# Side-chain swaps in a minibinder for a PadR family regulator

The target was a PadR family transcriptional regulator from Nitrososphaerota, possibly a single domain of it.

Target sequence: MSESAINAPKGLLRLIILDTASKNPVSGAEISKHIKLISNSMWIPSPGSIYPILNNLQKSECLTEIYSTDSNQKKYGATSKGKSILAIEKEKLEKDWISNIYYIKIMSELLNITQDELLKIIKLHLQK

Starting binder sequence: GYSPRERRQLRRDARFFLRLTKRAQRIAREAAAAGDEGRRQLAEQLRDNAFNIFVYTRWKLTQ

In silico complex, binder last:
């Protein structure tokens, strides 16, 4: 199983990293702790998942290193460009959300899982 | 920001997708034990997609 097989796709991890850094300077360890909290401890991203994304976002000038005297914790903050990219990525992900629910419906049917609650969720969001 | 009604719905959605994630994982384990590779792969896809939506929904609640 790949490192991201039961984890969220890299796009979601990237979005959460950028969103978290846009609110306060954060370290890789703090990002991992945040994701552990919101995922009920079912997803604890490793340094091997987080730091390549931090490096990529820094190289693309979406994040910048925030000065720290603590050599154990580099902190990152979102730049103006990073905040603009975050806004675009949030909108894109919301649009994909409905499609993901339809895909889940199809997979549930193929597995013969009865999911009346899923139909209610789909109906509520389609009426918007 | 989300309204209180929207937040209540998001919490219900999150609970549902977490339950679906766990059920899909049980199906995947059972299919693997039975040697049913097609069913295992499909169940793992369902698990990963439901989990993605669960985490996304939880993230929206932090907004």
């Amino acid at each position: 199983m790949s490192e991201s097989a039961i984890n969220a796709p890299k796009g979601l991890l990237r979005l959460i990293i950028l969103d978290t850094a846009s609110k306060n300077p954060v370290s890789g360890a703090e990002i991992s702790k945040h994701i552990k909290l919101i995922s009920n401890s079912m997803w604890i991203p490793s340094p091997g998942s987080i730091y390549p994304i931090l490096n990529n976002l820094q190289k693309s000038e979406c994040l910048t290193e925030i000065y720290s005297t603590d050599s154990n914790q580099k902190k990152y903050g979102a730049t103006s460009k990073g905040k603009s990219i975050l806004a675009i990525e949030k909108e894109k992900l919301e649009k994909d959300w409905i499609s993901n629910i339809y895909y889940i419906k199809i997979m549930s049917e193929l597995l013969n899982i009865t999911q009346d609650e899923l139909l209610k969720i789909i109906k509520l969001h389609l009426q918007k | 920001g989300y309204s209180p009604r929207e937040r209540r719905q998001l919490r219900r959605d999150a609970r549902f997708f977490l339950r679906l994630t766990k059920r899909a994982q049980r199906i995947a384990r059972e299919a693997a034990a039975a040697g049913d590779e097609g069913r295992r792969q499909l169940a793992e896809q369902l698990r990963d997609n439901a989990f993605n939506i669960f985490v996304y929904t939880r993230w929206k609640l932090t907004q």

All structures and changes in binding described here were computed, not measured.

## 1. Binder position 44

The first candidate put methionine in place of Glu44, and predicted binding was about the same. The glutamate, on the binder's second helix, had no stable target contact, and methionine only grazed the target's Ser4. The position seemed too peripheral to matter, and the starting design was retained.

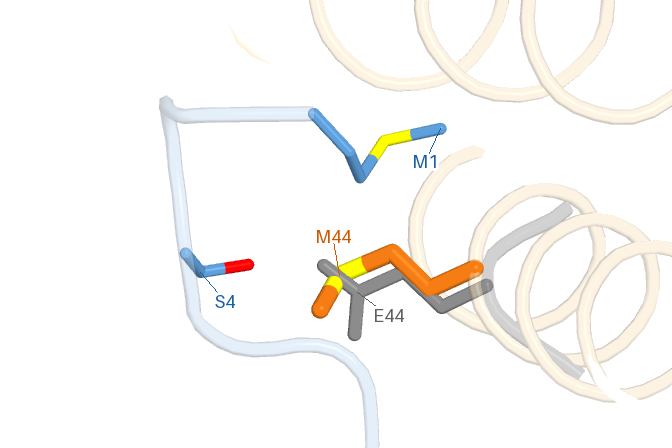
Methionine in place of Glu44 near Met1 and Ser4, with the old side chain gray, the new one orange and target residues blue. The close-ups each come from a single predicted structure, whose polar contacts are dashed; the discussion ignores those that don't recur across predictions.

## 2. Binder positions 20 and 47

Alanine in place of Leu20, together with lysine in place of Arg47, was strongly disfavored by the calculation. Leu20, on the first helix, had lightly touched the target's Ile104, Ser108 and Gln115, which alanine no longer did. Lysine kept only a trace of arginine's contact with the target's Ile6. Either loss could have contributed, and both swaps were dropped.

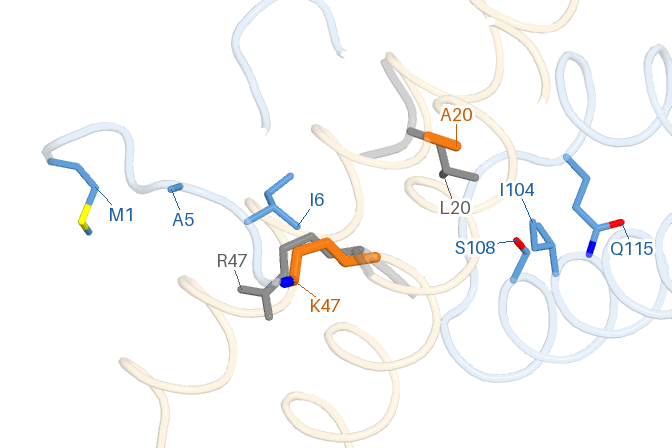
Alanine in place of Leu20 and lysine in place of Arg47, with target residues including Ile6, Ile104, Ser108 and Gln115.

## 3. Binder positions 53 and 63

Leucine in place of Ile53 and glutamate in place of Gln63 were jointly predicted to be harmless, without being helpful. Leucine met the same target residues as isoleucine: Trp97, Asn100, Ile101 and Ile104. At the binder's C-terminus, glutamate gave up glutamine's hydrogen bonds to the target's Asp19 and Lys90, hinting that these were dispensable. Neither swap was kept.

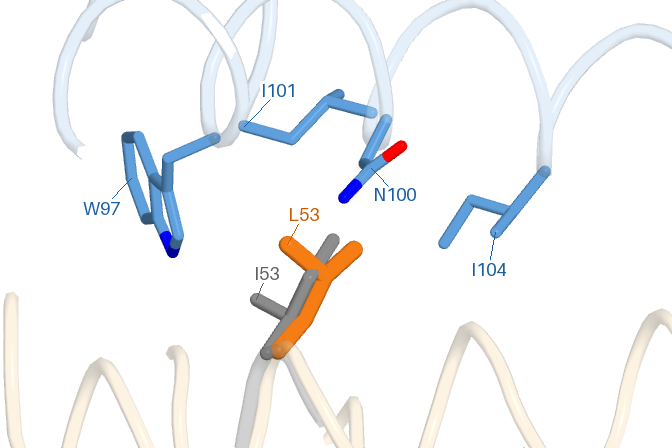
Leucine in place of Ile53 among the target's Trp97, Asn100, Ile101 and Ile104.

## 4. Binder position 53

With serine in place of Ile53, the candidate was predicted to bind more tightly. Serine gave up the target's Ile101 and Ile104 but hydrogen-bonded to its Trp97 and Asn100. The binder's Phe17 also gained contact with Trp97, and its Asn49 with Asn100. A small hydroxyl group apparently suited these polar partners better than a bulky hydrocarbon. This became the best design so far.

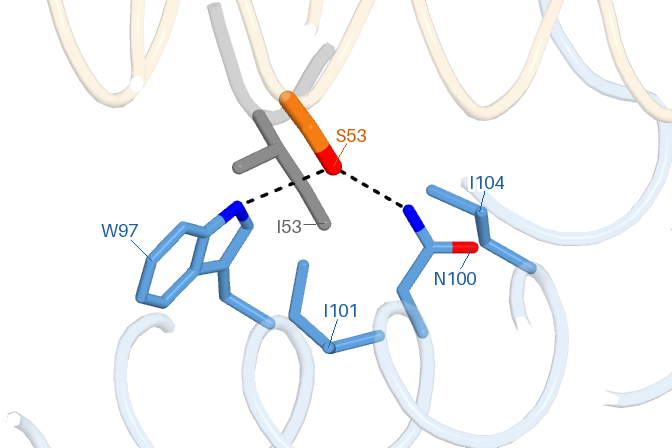
Serine in place of Ile53 beside the target's Trp97, Asn100, Ile101 and Ile104.

## 5. Binder position 52

Histidine in place of Asn52 was favored by the calculation. In the serine-bearing design, asparagine had only brushed the target's Asn7 and Leu12. Histidine rested against the target's Pro9 and Leu12, and the binder's Phe51 also reached Pro9. The flat ring probably covered this nonpolar patch more fully. The swap joined Ser53 in the best design so far.

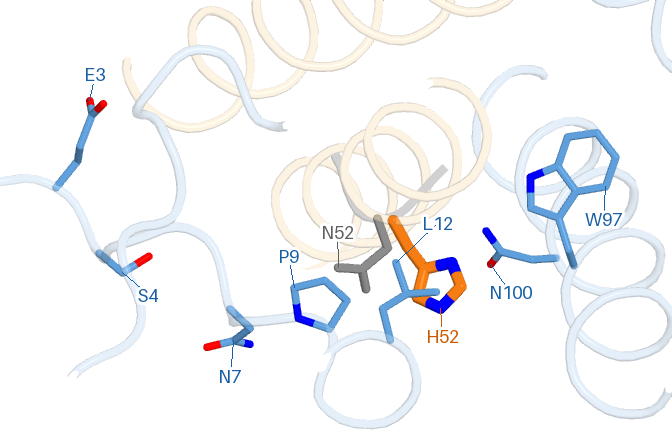
Histidine in place of Asn52, with target residues including Asn7, Pro9 and Leu12.

## 6. Binder positions 16 and 56

Predicted binding held level with tyrosine in place of Phe16 and methionine in place of Tyr56. The new tyrosine retained the target's Glu117, Leu118 and Ile121 but lost Gln115. Methionine preserved contact with the target's Leu12, Leu93 and Trp97 without the old hydrogen bond to Glu94. The binder's Ser53 also lost its bond to Trp97. Nonpolar coverage may have mattered more than those bonds, but neither swap was adopted.

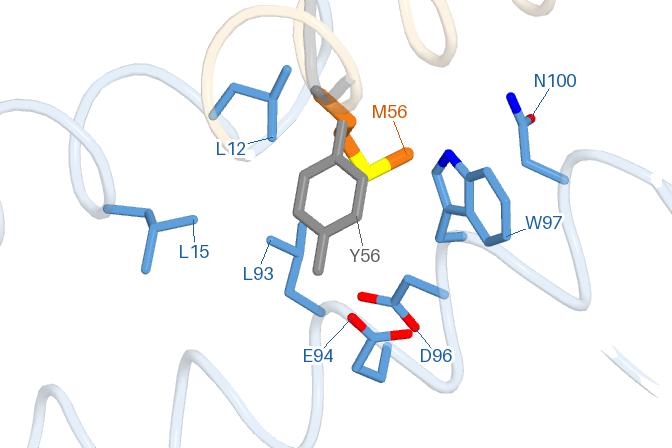
Methionine in place of Tyr56, with target residues including Leu12, Leu93, Glu94 and Trp97.

## 7. Binder position 50

A candidate with asparagine in place of Ala50 was inferior by the score and was discarded. Asparagine made fuller contact with the target's Ile104 than alanine had, but gained no hydrogen bond to the target. Pressing a polar amide against a hydrocarbon side chain may have cost more than the contact was worth.

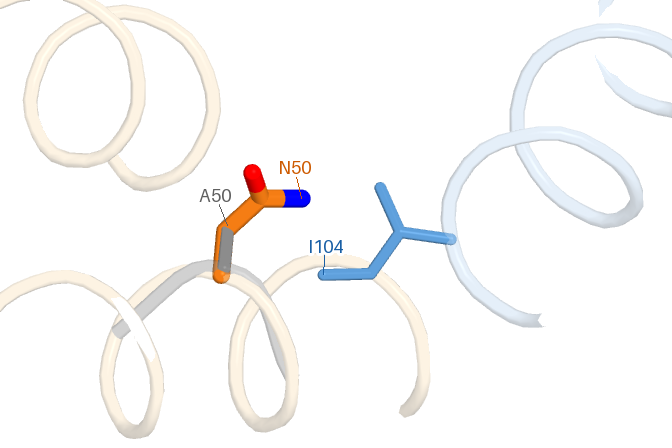
Asparagine in place of Ala50 next to the target's Ile104.

## 8. Binder position 51

Tyrosine in place of Phe51 was predicted to be harmful. Phenylalanine had nestled among the target's Ile6, Pro9, Met42 and Trp43, whereas tyrosine kept only Ile6 and Met42. Hydrogen bonds from the binder's Asp48 to the target's Asn7 backbone, and from its Arg58 to the target's Asn40, also disappeared. The pocket seemed ill suited to an added hydroxyl, so phenylalanine stayed.

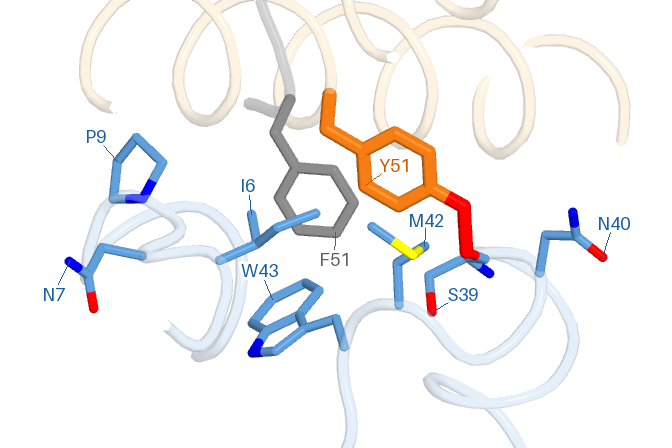
Tyrosine in place of Phe51, with target residues including Ile6, Pro9, Met42 and Trp43.

## 9. Binder position 47

Predicted binding was weaker with glutamate in place of Arg47. Glutamate contacted the target's Met1 instead of Ile6, and the binder's neighboring Asp48 lost its hold on the target's Asn7, hydrogen bonds included. Arginine was retained, and it may have helped position the target's N-terminal segment.

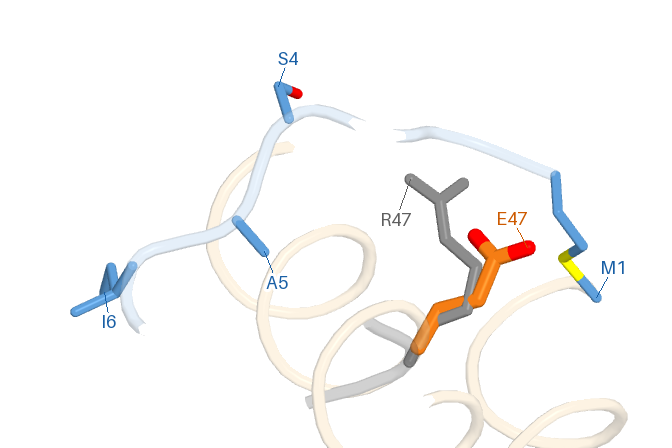
Glutamate in place of Arg47 near the target's Met1, Ser4, Ala5 and Ile6.

## 10. Binder position 45

Glutamate in place of Gln45 was neutral by the score and was not carried forward. Glutamine had hydrogen-bonded to the target's Tyr103 and leaned on its Met107, while glutamate only skimmed both. The binder's Asn49 picked up contact with Met107, perhaps offsetting the loss.

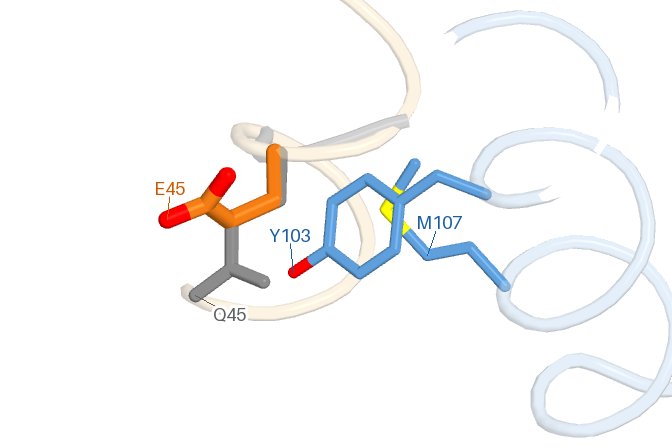
Glutamate in place of Gln45 beside the target's Tyr103 and Met107.

## 11. Binder position 13

The candidate carrying glycine in place of Asp13 was predicted to bind more weakly and was set aside. Aspartate had lain against the target's Ile121, which glycine scarcely reached. Glycine also tends to destabilize helices, and either effect could have outweighed a new hydrogen bond from the binder's Lys60 to the target's His125.

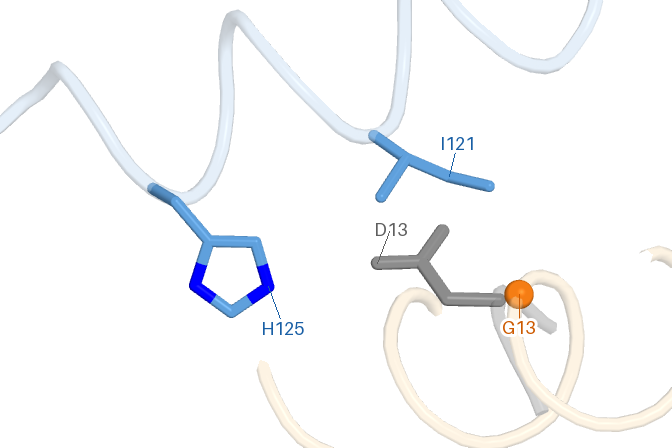
Glycine in place of Asp13 near the target's Ile121 and His125.

## 12. Binder position 49

Alanine in place of Asn49 made no clear difference to predicted binding. It made less contact with the target's Asn100 but kept the backbone hydrogen bond to it, and still met the target's Tyr103 and Ile104. The amide side chain appeared unnecessary, though the best design so far went unchanged.

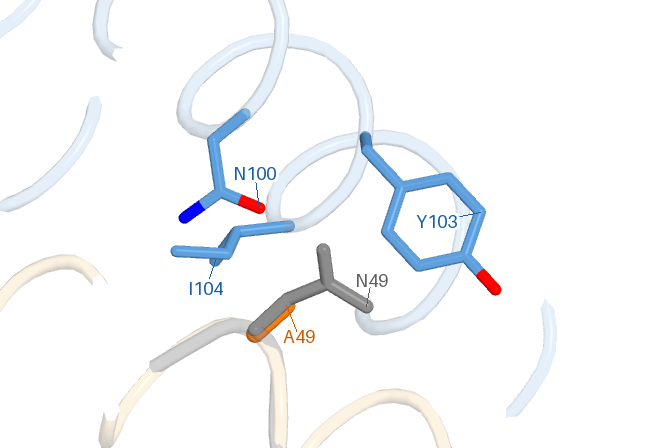
Alanine in place of Asn49 beside the target's Asn100, Tyr103 and Ile104.

## 13. Binder position 43

The calculation disfavored isoleucine in place of Ala43, and alanine stayed. Isoleucine made firmer contact with the target's Leu111, but the binder's Arg39 lost that same residue. The binder's Arg19 also lost its salt bridge to the target's Glu117, and Arg23 its contact with the target's Ile113. The branched side chain may have wedged the surfaces apart.

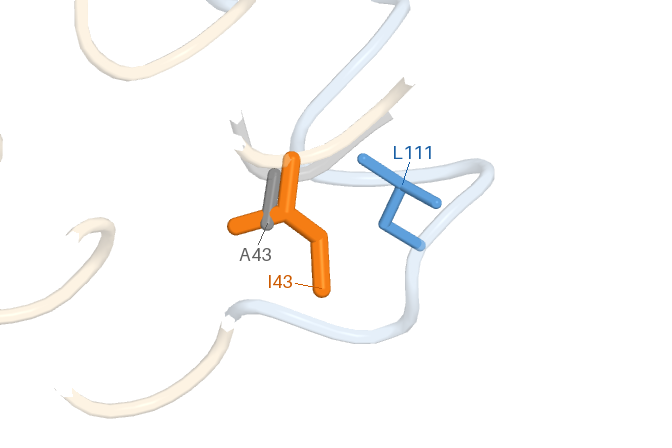
Isoleucine in place of Ala43 against the target's Leu111.

## 14. Binder positions 23 and 48

Leucine in place of Arg23, combined with asparagine in place of Asp48, was predicted to be harmful. Leucine maintained contact with the target's Ile113. Asparagine, however, lost aspartate's hydrogen bonds to the backbone and side chain of the target's Asn7, and the binder's Phe51 slipped off the target's Pro9. That made position 48 the likelier cause, although neither swap was tested alone. Both were dropped.

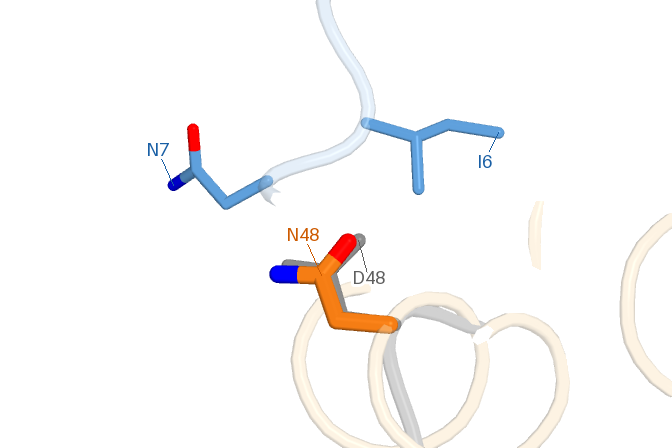
Asparagine in place of Asp48 near the target's Ile6 and Asn7.

## 15. Binder positions 49 and 63

With alanine in place of Asn49 and tryptophan in place of Gln63, predicted binding was stronger. Alanine behaved as in candidate 12, where it was neutral alone, so tryptophan probably supplied the gain. It traded glutamine's hydrogen bonds to the target's Asp19 and Lys90 for contact with Lys90, whose long hydrocarbon stem can support an aromatic ring. Nearby, the binder's Trp59 reached the target's Leu93, and the binder's Thr62 backbone hydrogen-bonded to the target's Lys23. Both swaps entered the best design so far.

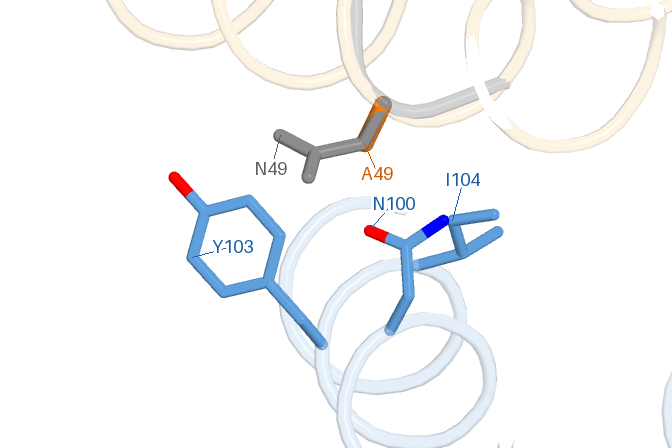
Alanine in place of Asn49, shown with the target's Asn100, Tyr103 and Ile104.

## 16. Binder position 39

Methionine in place of Arg39 left predicted binding essentially unchanged and was not kept. Both side chains lay against the target's Leu111, suggesting that a long nonpolar stretch sufficed there, with or without a charge.

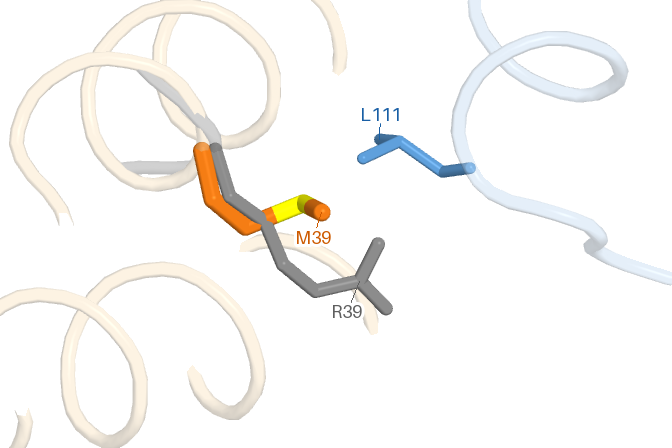
Methionine in place of Arg39 beside the target's Leu111.

## The final design and what the target wanted

The overall best was candidate 15, carrying Ala49, His52, Ser53 and Trp63. Its predicted binding was much stronger than the starting design's, and its interface was modelled with confidence.

Final binder sequence: GYSPRERRQLRRDARFFLRLTKRAQRIAREAAAAGDEGRRQLAEQLRDAAFHSFVYTRWKLTW

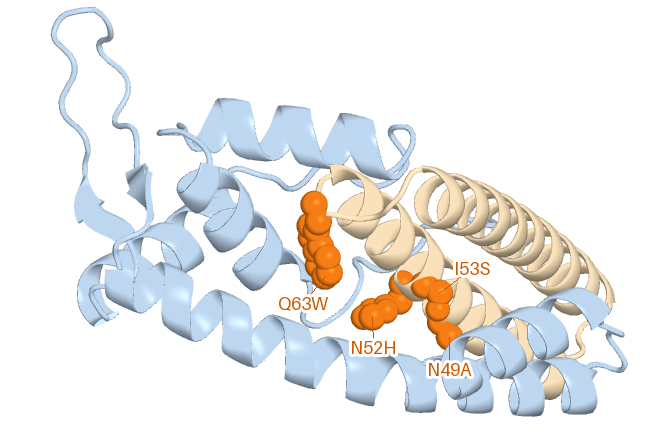
The whole final complex, with the target pale blue, the binder pale orange and side chains that differ from the start as orange spheres.

The predictions favored a broad nonpolar interface. The binder's Phe16 and Phe17 covered the target's Ile121 and its surroundings, Leu42 and Leu46 met the target's Met107 and Leu111, and Tyr56 and Trp59 flanked the target's Leu93. The binder's Arg58 hydrogen-bonded to the target's backbone at Leu37 and Ile38. Most of these positions were never varied, so their importance was inferred from contacts.

Around the target's N-terminal segment, the calculation preferred Arg47, Phe51 and a histidine ring at 52, probably with Asp48 holding the target's Asn7. It also favored a small hydrogen-bonding residue at 53 facing the target's Asn100 and, apparently, a large aromatic at 63 over the target's Lys90. Binder positions 39, 44, 45 and 49 tolerated the swaps tried.

The predictions argued against enlarging the alanines at 43 and 50, adding a hydroxyl at 51, reversing the charge at 47, placing glycine at 13, or shortening Leu20 and Arg47 together.